The target is bacteriohemerythrin from Desulfocurvus, a member of a family of helical, non-heme iron proteins. The site is a mostly helical surface where a patch of leucines and alanines lies beside a cluster of acidic side chains.

Target sequence: MAYIEWDESLSVGVAEIDAQHRRLFELVNTLHGLCAASCPPLALLAAADEFCEYTREHFATEERYMDAHQYRGMDAHIQEHMQCSMRAVDFLGQALADDAGLRDEFLAFLREWLDTHIRGTDMGLGAYLNKRGVA

Starting nanobody (VHH) sequence: QVQLVETGGGSVQAGDSLTLSCAASERLFKLTVMGWYRQVPGKEREPVAALNLRFYRPNYADSVEGRFTISRDNAKNTMYLRMSSLKPEDTAVYYCAATKKDSSGPYEEYWGQGTQVTVSS

Predicted starting complex, target first:
């Protein structure tokens, strides 16, 4: 059973965004699997870097949609992105530390944050975009 | 199969600097992260420094941050660890390591044979 699973209940109605959310779920599951096994430091760092970089690209994608369509919720949406990004950067700076508690807390944060952000904030953006003919 | 060869170890005095090199048998862009571990006899290997080769992002253990610098030379397929302000506590065998991930496979780890660094008071 994967640590987090994407299914159609998480679709925001925009294909590019949904595809990127599925990729984020894959990256979180990779991080989780490394920690559940033996947590090799270089592999964990590689997976954490990949997650951070893809997250930056994904948030840039959503922000581009919001800017192009003058979405009034953009500022609040960006604040949520900043929360996740700051937490991910903080974890990356401590990735070589041998601290299972830090890893568990980060993984739990990501699972909770992704579910909440997608189901609320991203679905709001998706609905807005759909009304403007973007899917 | 990736082969890693360390050079540059030796004996120095506290406060001195030393640079370790790690030559890889594969182009660095095919690797994901390279790094250095160290091992004191009777203890487990511990990570010291790592460099993400895709994003050029260095990371350091707290015990060496500010004193050690990791870098690379892609033309020579070589990673470096510049160690300054060395302390007797830095005495260890230093191992170069690399990790590689093909798109569908697990992360694979490769290790060098180690080089001794000895720091005297």
């Amino acid at each position: 059973m994967a640590y987090i699973e994407w299914d159609e209940s998480l679709s925001v109605g925009v294909a590019e965004i949904d595809a990127q959310h599925r990729r984020l779920f894959e990256l979180v599951n990779t991080l989780h699997g490394l920690c559940a096994a033996s947590c090799p430091p270089l592999a964990l760092l590689a997976a954490a870097d990949e997650f951070c970089e893809y997250t930056r690209e994904h948030f840039a994608t959503e922000e581009r949609y919001m800017d192009a369509h003058q979405y009034r919720g953009m500022d609040a949406h960006i604040q949520e992105h900043m929360q996740c990004s700051m937490r991910a950067v903080d974890f990356l700076g401590q990735a070589l530390a041998d601290d299972a508690g830090l890893r568990d807390e980060f993984l739990a944060f990501l699972r909770e944050w992704l579910d909440t952000h997608i189901r609320g904030t991203d679905m709001g953006l998706g609905a807005y975009l759909n009304k403007r003919g973007v899917a | 199969q990736v082969q890693l060869v360390e050079t540059g170890g030796g004996s120095v005095q506290a406060g001195d600097s030393l640079t370790l090199s790690c030559a890889a048998s594969e182009r660095l862009f095919k690797l994901t992260v390279m790094g250095w571990y160290r091992q004191v006899p009777g203890k487990e290997r511990e990570p010291v420094a790592a460099l993400n080769l895709r994003f050029y992002r260095p990371n350091y253990a707290d015990s060496v941050e500010g004193r050690f610098t990791i870098s690379r030379d892609n033309a020579k397929n070589t990673m470096y660890l510049r160690m300054s302000s060395l302390k007797p506590e830095d005495t260890a065998v230093y191992y170069c390591a690399a990790t590689k991930k093909d798109s569908s496979g697990p992360y694979e780890e490769y290790w060098g044979q180690g080089t001794q660094v000895t720091v005297s008071s």

Residues are numbered sequentially along each chain, without an antibody numbering scheme. None of these binders has been made or assayed, and all structures and binding effects are predictions.

At the start, binder Thr32, Val33, Tyr37, Thr99 and Tyr107 cover the nonpolar patch around target Leu42, Ala43 and Ala46. In CDR2, Asn52, Arg54, Phe55 and Arg57 face the target's acidic Asp49, Glu50 and Glu53. This design is the first incumbent, the best so far, against which a mutant is judged.

Mutant 1, with glutamine in place of Arg54, histidine in place of Arg57, phenylalanine in place of Tyr107 and aspartate in place of Glu109, is predicted to bind much more weakly. The arginines' salt bridges to the acidic cluster disappear, although Gln54 hydrogen-bonds to target Glu53. The binder shifts, and Phe107 only grazes target Pro40, whereas tyrosine covered Leu34 and the alanines. Losses of both charge pairing and packing probably contribute.

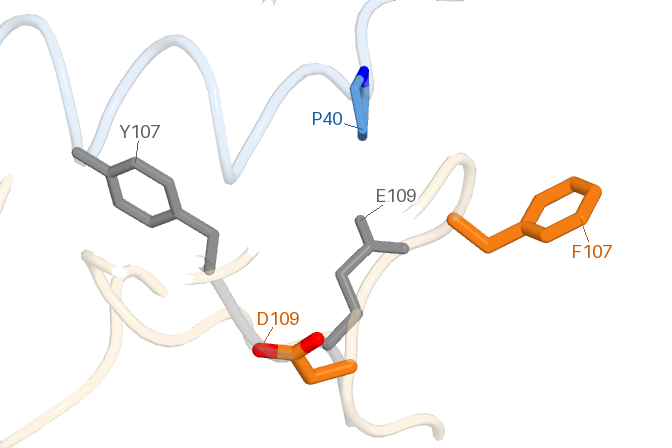
Phenylalanine in place of Tyr107 and aspartate in place of Glu109 near target Pro40, with the old binder overlaid on the new pose, old side chains gray, new ones orange and target residues blue. These views use one predicted model apiece and draw its polar contacts as dashes; the discussion ignores those that don't recur across predictions.

Mutant 2 has serine in place of Asn52, proline in place of Arg54, valine in place of Arg57 and asparagine in place of Thr99. Predicted affinity is far lower. All the new side chains touch the target, but the salt bridges and the hydrogen bond to target Asp49 are gone, which may leave the acidic cluster poorly compensated.

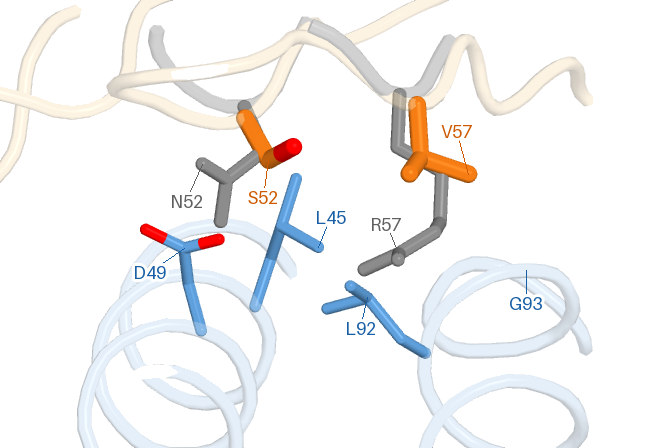
Valine in place of Arg57 and serine in place of Asn52 near target Asp49 and Leu92, with the old binder overlaid on the new pose.

Serine in place of Phe55 and proline in place of Tyr107 make mutant 3 a much poorer predicted binder. Ser55 gives up the ring's packing against target Asp49 and Glu53, and Pro107 retains only target Ala43 from the tyrosine's broad footprint. Binder Arg57 also loses its salt bridge to Glu53. The two replacements' effects cannot be separated here.

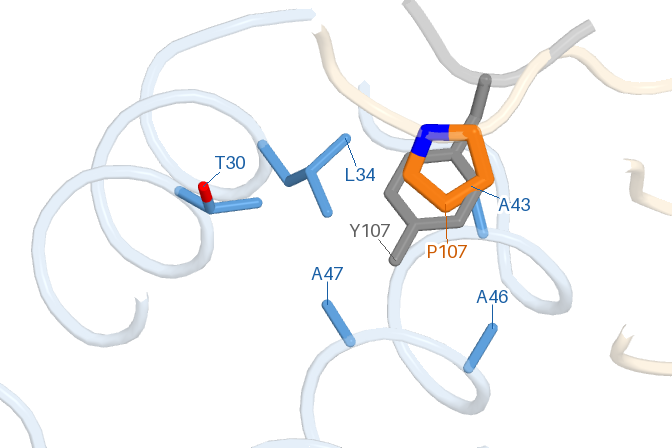
Proline in place of Tyr107, with target Leu34, Ala43, Ala46 and Ala47.

Mutant 4 carries leucine in place of both Val33 and Asn59, and its predicted affinity is much lower. Leu33, in CDR1, adds contact with target Leu45. Leu59, in CDR2, loses target Leu96 and cannot supply the amide's hydrogen bond to the backbone of target Leu92. Extra hydrocarbon seems a poor exchange for that bond.

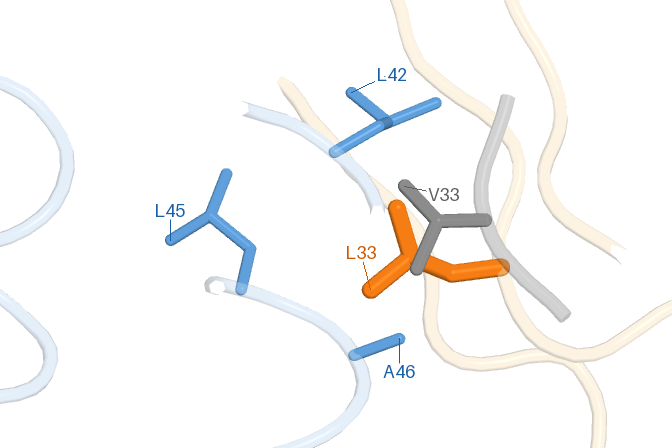
Leucine in place of Val33, with target Leu42, Leu45 and Ala46.

Mutant 5, with asparagine in place of Leu28, valine in place of Thr99, isoleucine in place of Pro106 and proline in place of Tyr107, is predicted to bind more tightly and becomes the incumbent. In CDR3, Val99 exchanges a hydroxyl for a methyl and extends from target Leu42 to Ala43 and Ala46, plausibly a better match for this nonpolar surface. Pro107 rests against target Leu34, Ala43 and Ala47, a broader footprint than in mutant 3, so its fit appears to depend on its neighbors. Ile106 brushes target Thr30 and Leu34, while position 28 has no lasting contact before or after.

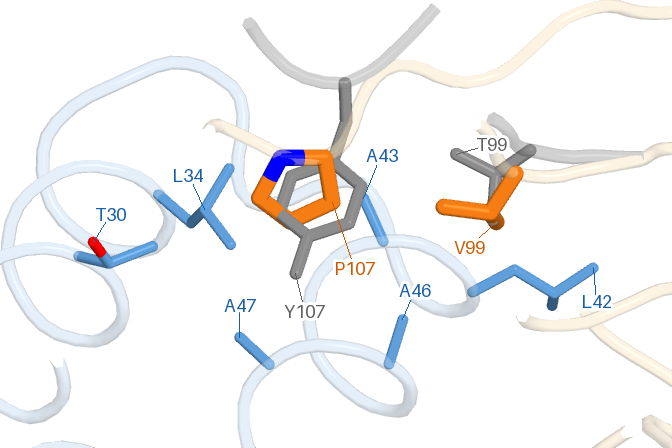
Proline in place of Tyr107 and valine in place of Thr99, with target Leu34, Leu42, Ala43 and Ala46.

With aspartate in place of Asn59 and alanine in place of Val99, mutant 6 is a far poorer predicted binder. Asp59 keeps target Leu96 but loses Leu45 and the Leu92 backbone hydrogen bond, probably because a carboxylate cannot donate one. The shorter Ala99 reaches only target Leu42.

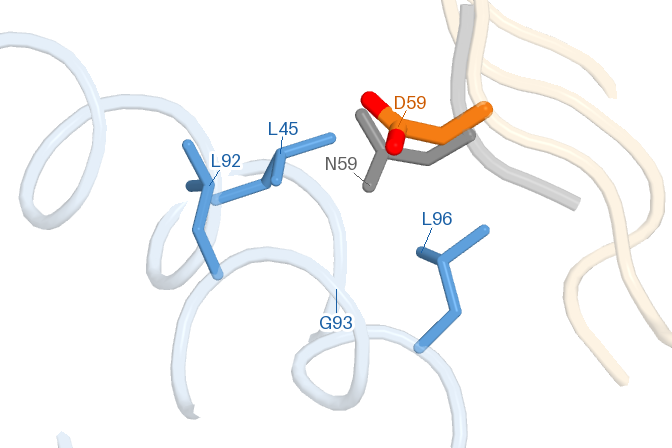
Aspartate in place of Asn59, with target Leu45, Leu92 and Leu96.

Mutant 7 puts glycine in place of Thr32 and tryptophan in place of Glu109, and is predicted to bind far more weakly. In the incumbent, Thr32 merely skims target Ala46, whereas Glu109 hydrogen-bonds to the backbone of target Leu42 and Ala43. A bulky indole is unlikely to reproduce those bonds, but the mutant cannot be placed reliably on the target, so the cause is uncertain.

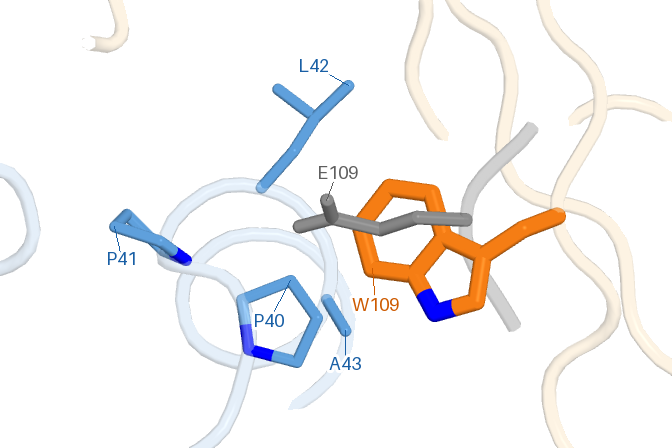
Tryptophan in place of Glu109, with target Pro40, Leu42 and Ala43.

For mutant 8, with alanine in place of Val33 and leucine in place of Ile106, predicted affinity is much lower. Ala33 loses target Leu42 and scarcely reaches Ala46, which binder Val99 also releases. Position 106 makes only glancing contact either way, so thinner packing at the center of the patch is the likelier cause.

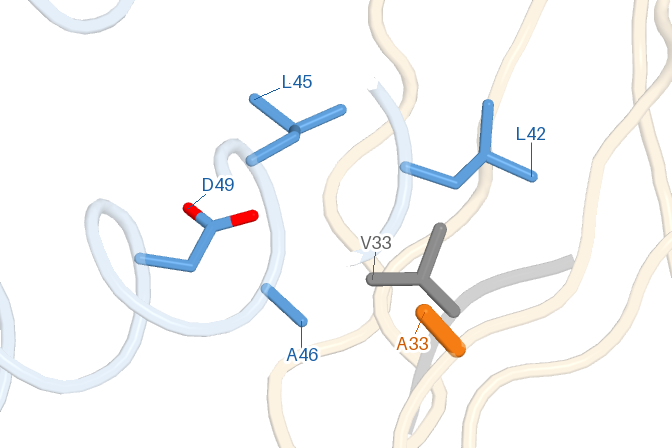
Alanine in place of Val33, with target Leu42, Leu45 and Ala46.

Isoleucine in place of Asn52 and serine in place of Phe55 make mutant 9 a better predicted binder, and both are carried forward. Ile52 trades a hydrogen bond to target Asp49 for packing against Leu45, Asp49 and Leu92, apparently extending the nonpolar interface. Ser55 leaves target Glu53, and binder Arg54 now pairs with both Asp49 and Glu53, while binder Arg57 loses its bridge to Asp49. Ser55 also appeared in mutant 3, so that result did not rule it out.

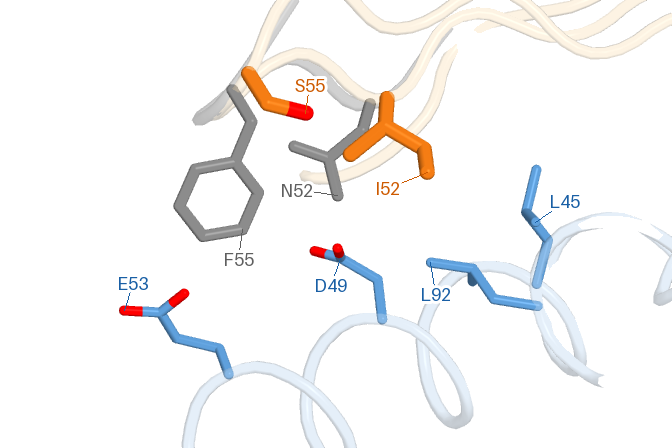
Isoleucine in place of Asn52 and serine in place of Phe55, with target Leu45, Asp49, Glu53 and Leu92.

Mutant 10 has tyrosine in place of both Val33 and Ile52, phenylalanine in place of Asn59 and histidine in place of Lys101. It is predicted to bind much more weakly than the new incumbent. The tyrosines hydrogen-bond to the acidic cluster, but Tyr33 leaves target Leu42 and Tyr52 leaves target Leu45 and Leu92. Asn59's backbone bond and Lys101's salt bridge to target Glu50 also vanish, and the new bonds seem unable to offset these losses.

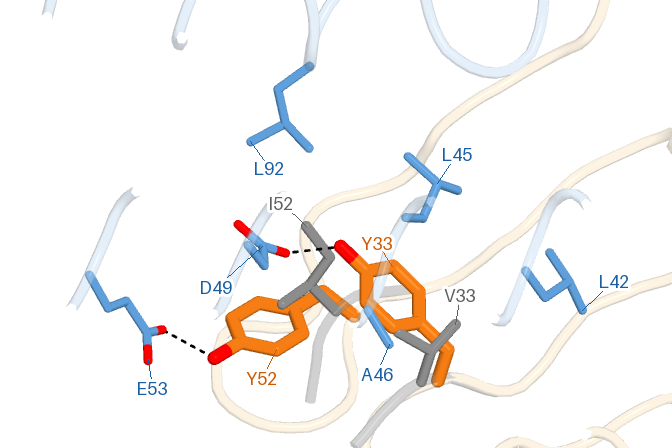
Tyrosine in place of Val33 and Ile52, with target Leu42, Leu45, Asp49 and Glu53.

Mutant 11 combines serine in place of Ala50, lysine in place of Arg54, aspartate in place of Asn59 and isoleucine in place of Ala97. Predicted affinity is lower. Ile97 gains packing against target Leu42 as Ser50 loosens it, and Asp59 lacks the backbone hydrogen bond. Lys54 keeps the charge but not the bridges to target Asp49 and Glu53, suggesting that arginine's reach and forked tip matter.

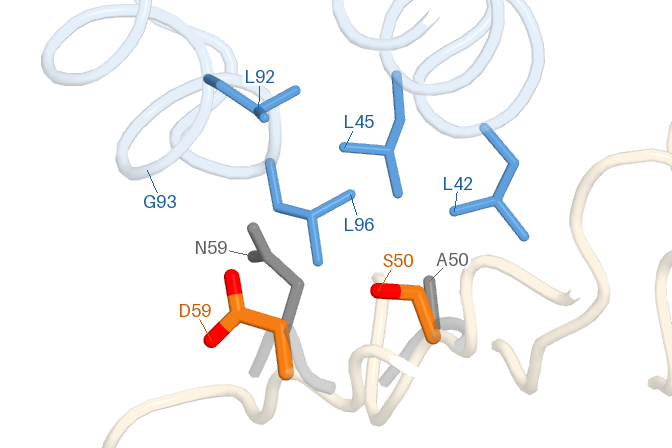
Aspartate in place of Asn59 and serine in place of Ala50, with target Leu42, Leu45, Leu92 and Leu96.

Tyrosine in place of Arg54 and leucine in place of Val99 give mutant 12, a much poorer predicted binder. Tyr54 offers a hydrogen bond to target Asp49 where arginine made salt bridges. Leu99, though larger than valine, loses target Ala46, so shape may count for more than size there.

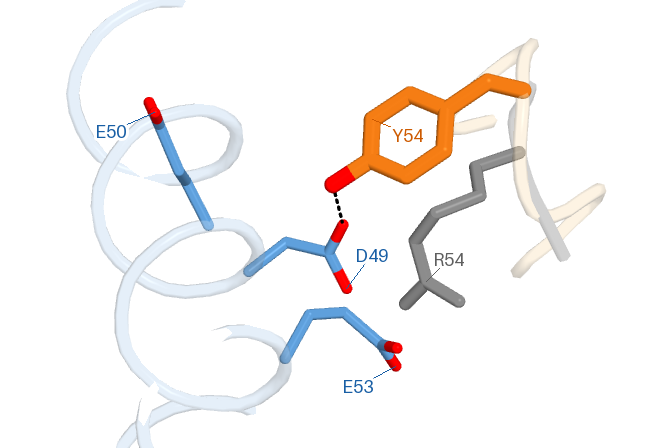
Tyrosine in place of Arg54, with target Asp49, Glu50 and Glu53.

Mutant 13, with tyrosine in place of Val33 and leucine in place of Ile52, is predicted to bind far more weakly. Both original residues lie against target Leu45, and an aromatic ring might crowd that shared surface. No dependable model of the complex emerges to check this idea.

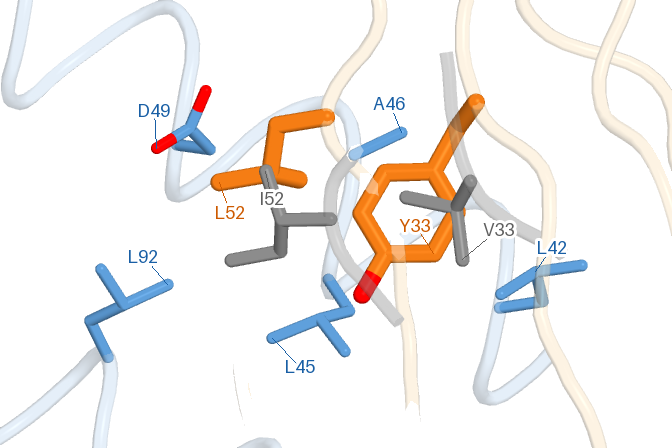
Tyrosine in place of Val33 and leucine in place of Ile52, with target Leu42, Leu45 and Leu92.

Mutant 14 carries leucine in place of Ile52, tyrosine in place of Arg54, methionine in place of Ile106 and arginine in place of Pro107. Predicted affinity is far lower. Leu52 keeps isoleucine's partners, the CDR2 backbone hydrogen-bonds to target Asp49, and Arg107 pairs with target Glu50. These gains are presumably outweighed by the loss of Arg54's bridges, CDR3's contacts with target Thr30 and Leu34, and Val33's packing against target Leu42 and Leu45.

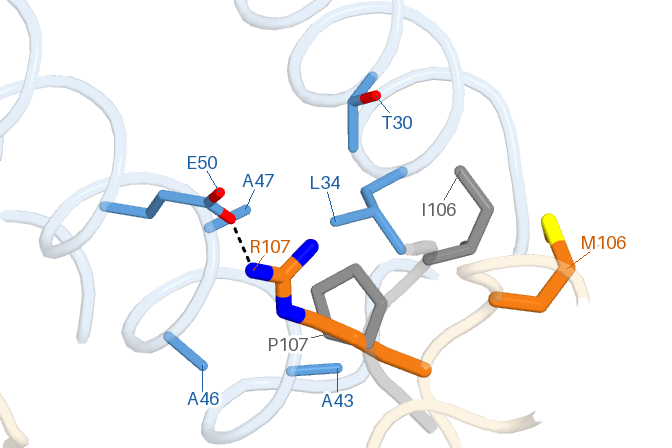
Arginine in place of Pro107 and methionine in place of Ile106, with target Thr30, Leu34 and Glu50.

With leucine in place of both Ile52 and Asn59, asparagine in place of Ala97 and glycine in place of Pro107, mutant 15 is a poorer predicted binder. Leu52 preserves the existing contacts and Asn97 meets target Leu42, but Leu59 forfeits the backbone hydrogen bond. Gly107 abandons proline's packing against target Leu34 and the alanines, and may also loosen the loop.

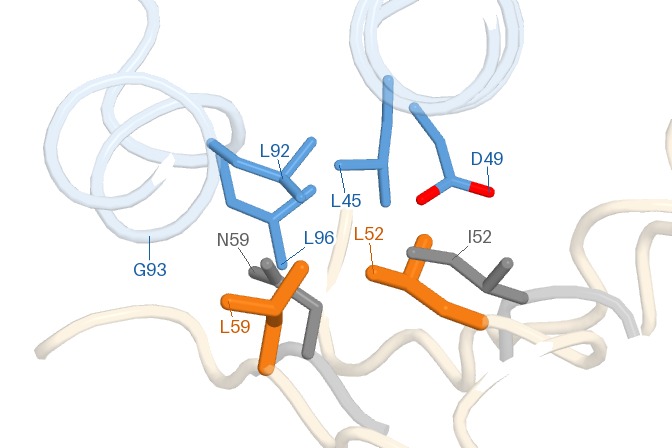
Leucine in place of Asn59 and Ile52, with target Leu45, Asp49, Leu92 and Leu96.

Mutant 16 has isoleucine in place of Val33 and serine in place of Val99, and is predicted to bind more weakly. Ile33 touches the same residues as valine, whereas Ser99 loses target Ala43 and Ala46. A small polar group on the nonpolar patch is the more probable cause.

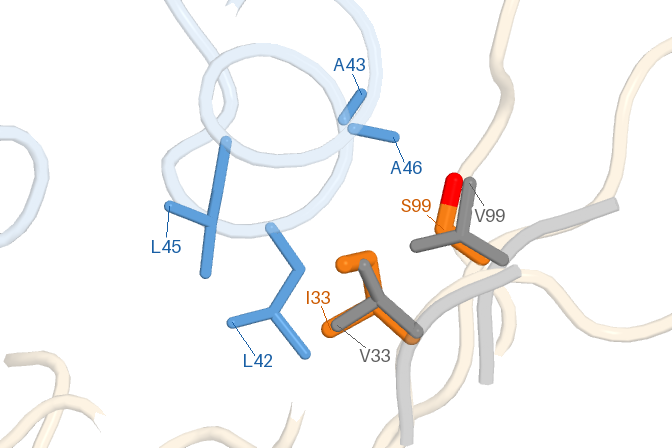
Isoleucine in place of Val33 and serine in place of Val99, with target Leu42, Ala43, Leu45 and Ala46.

The best design overall is mutant 9, which is predicted to bind much more tightly than the starting nanobody and has a confidently modelled interface. It carries Asn28, Val99, Ile106 and Pro107 from mutant 5, together with Ile52 and Ser55.

Final sequence: QVQLVETGGGSVQAGDSLTLSCAASERNFKLTVMGWYRQVPGKEREPVAALILRSYRPNYADSVEGRFTISRDNAKNTMYLRMSSLKPEDTAVYYCAAVKKDSSGIPEEYWGQGTQVTVSS

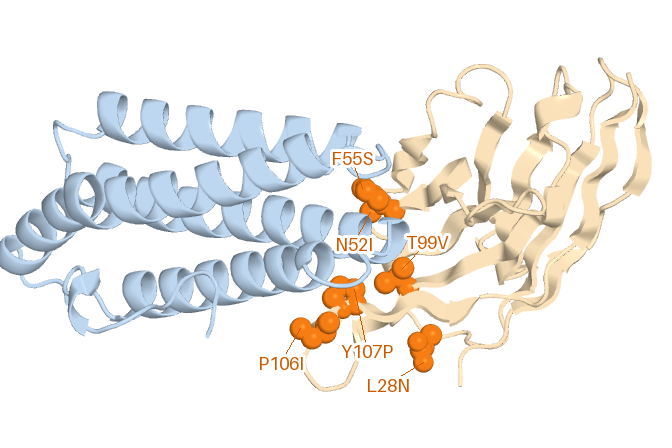
The final complex, with the target pale blue, the binder pale orange and side chains that differ from the start as orange spheres.

Because every mutant combines replacements, preferences at single positions remain inferences. Against the target's leucines and alanines, the predictions favor compact nonpolar side chains: binder Val33, Ile52, Val99 and Pro107, supported by Ala50, Ile106 and the framework's Tyr37 and Pro47. Around this core, they favor Arg54 and Lys101 facing the acidic cluster, with the Asn59 amide and Glu109 carboxylate hydrogen-bonding to the target's backbone. They disfavor shrinking or enlarging either valine, placing a polar group at binder position 99, and giving up the Arg54 salt bridges or those backbone bonds for extra bulk.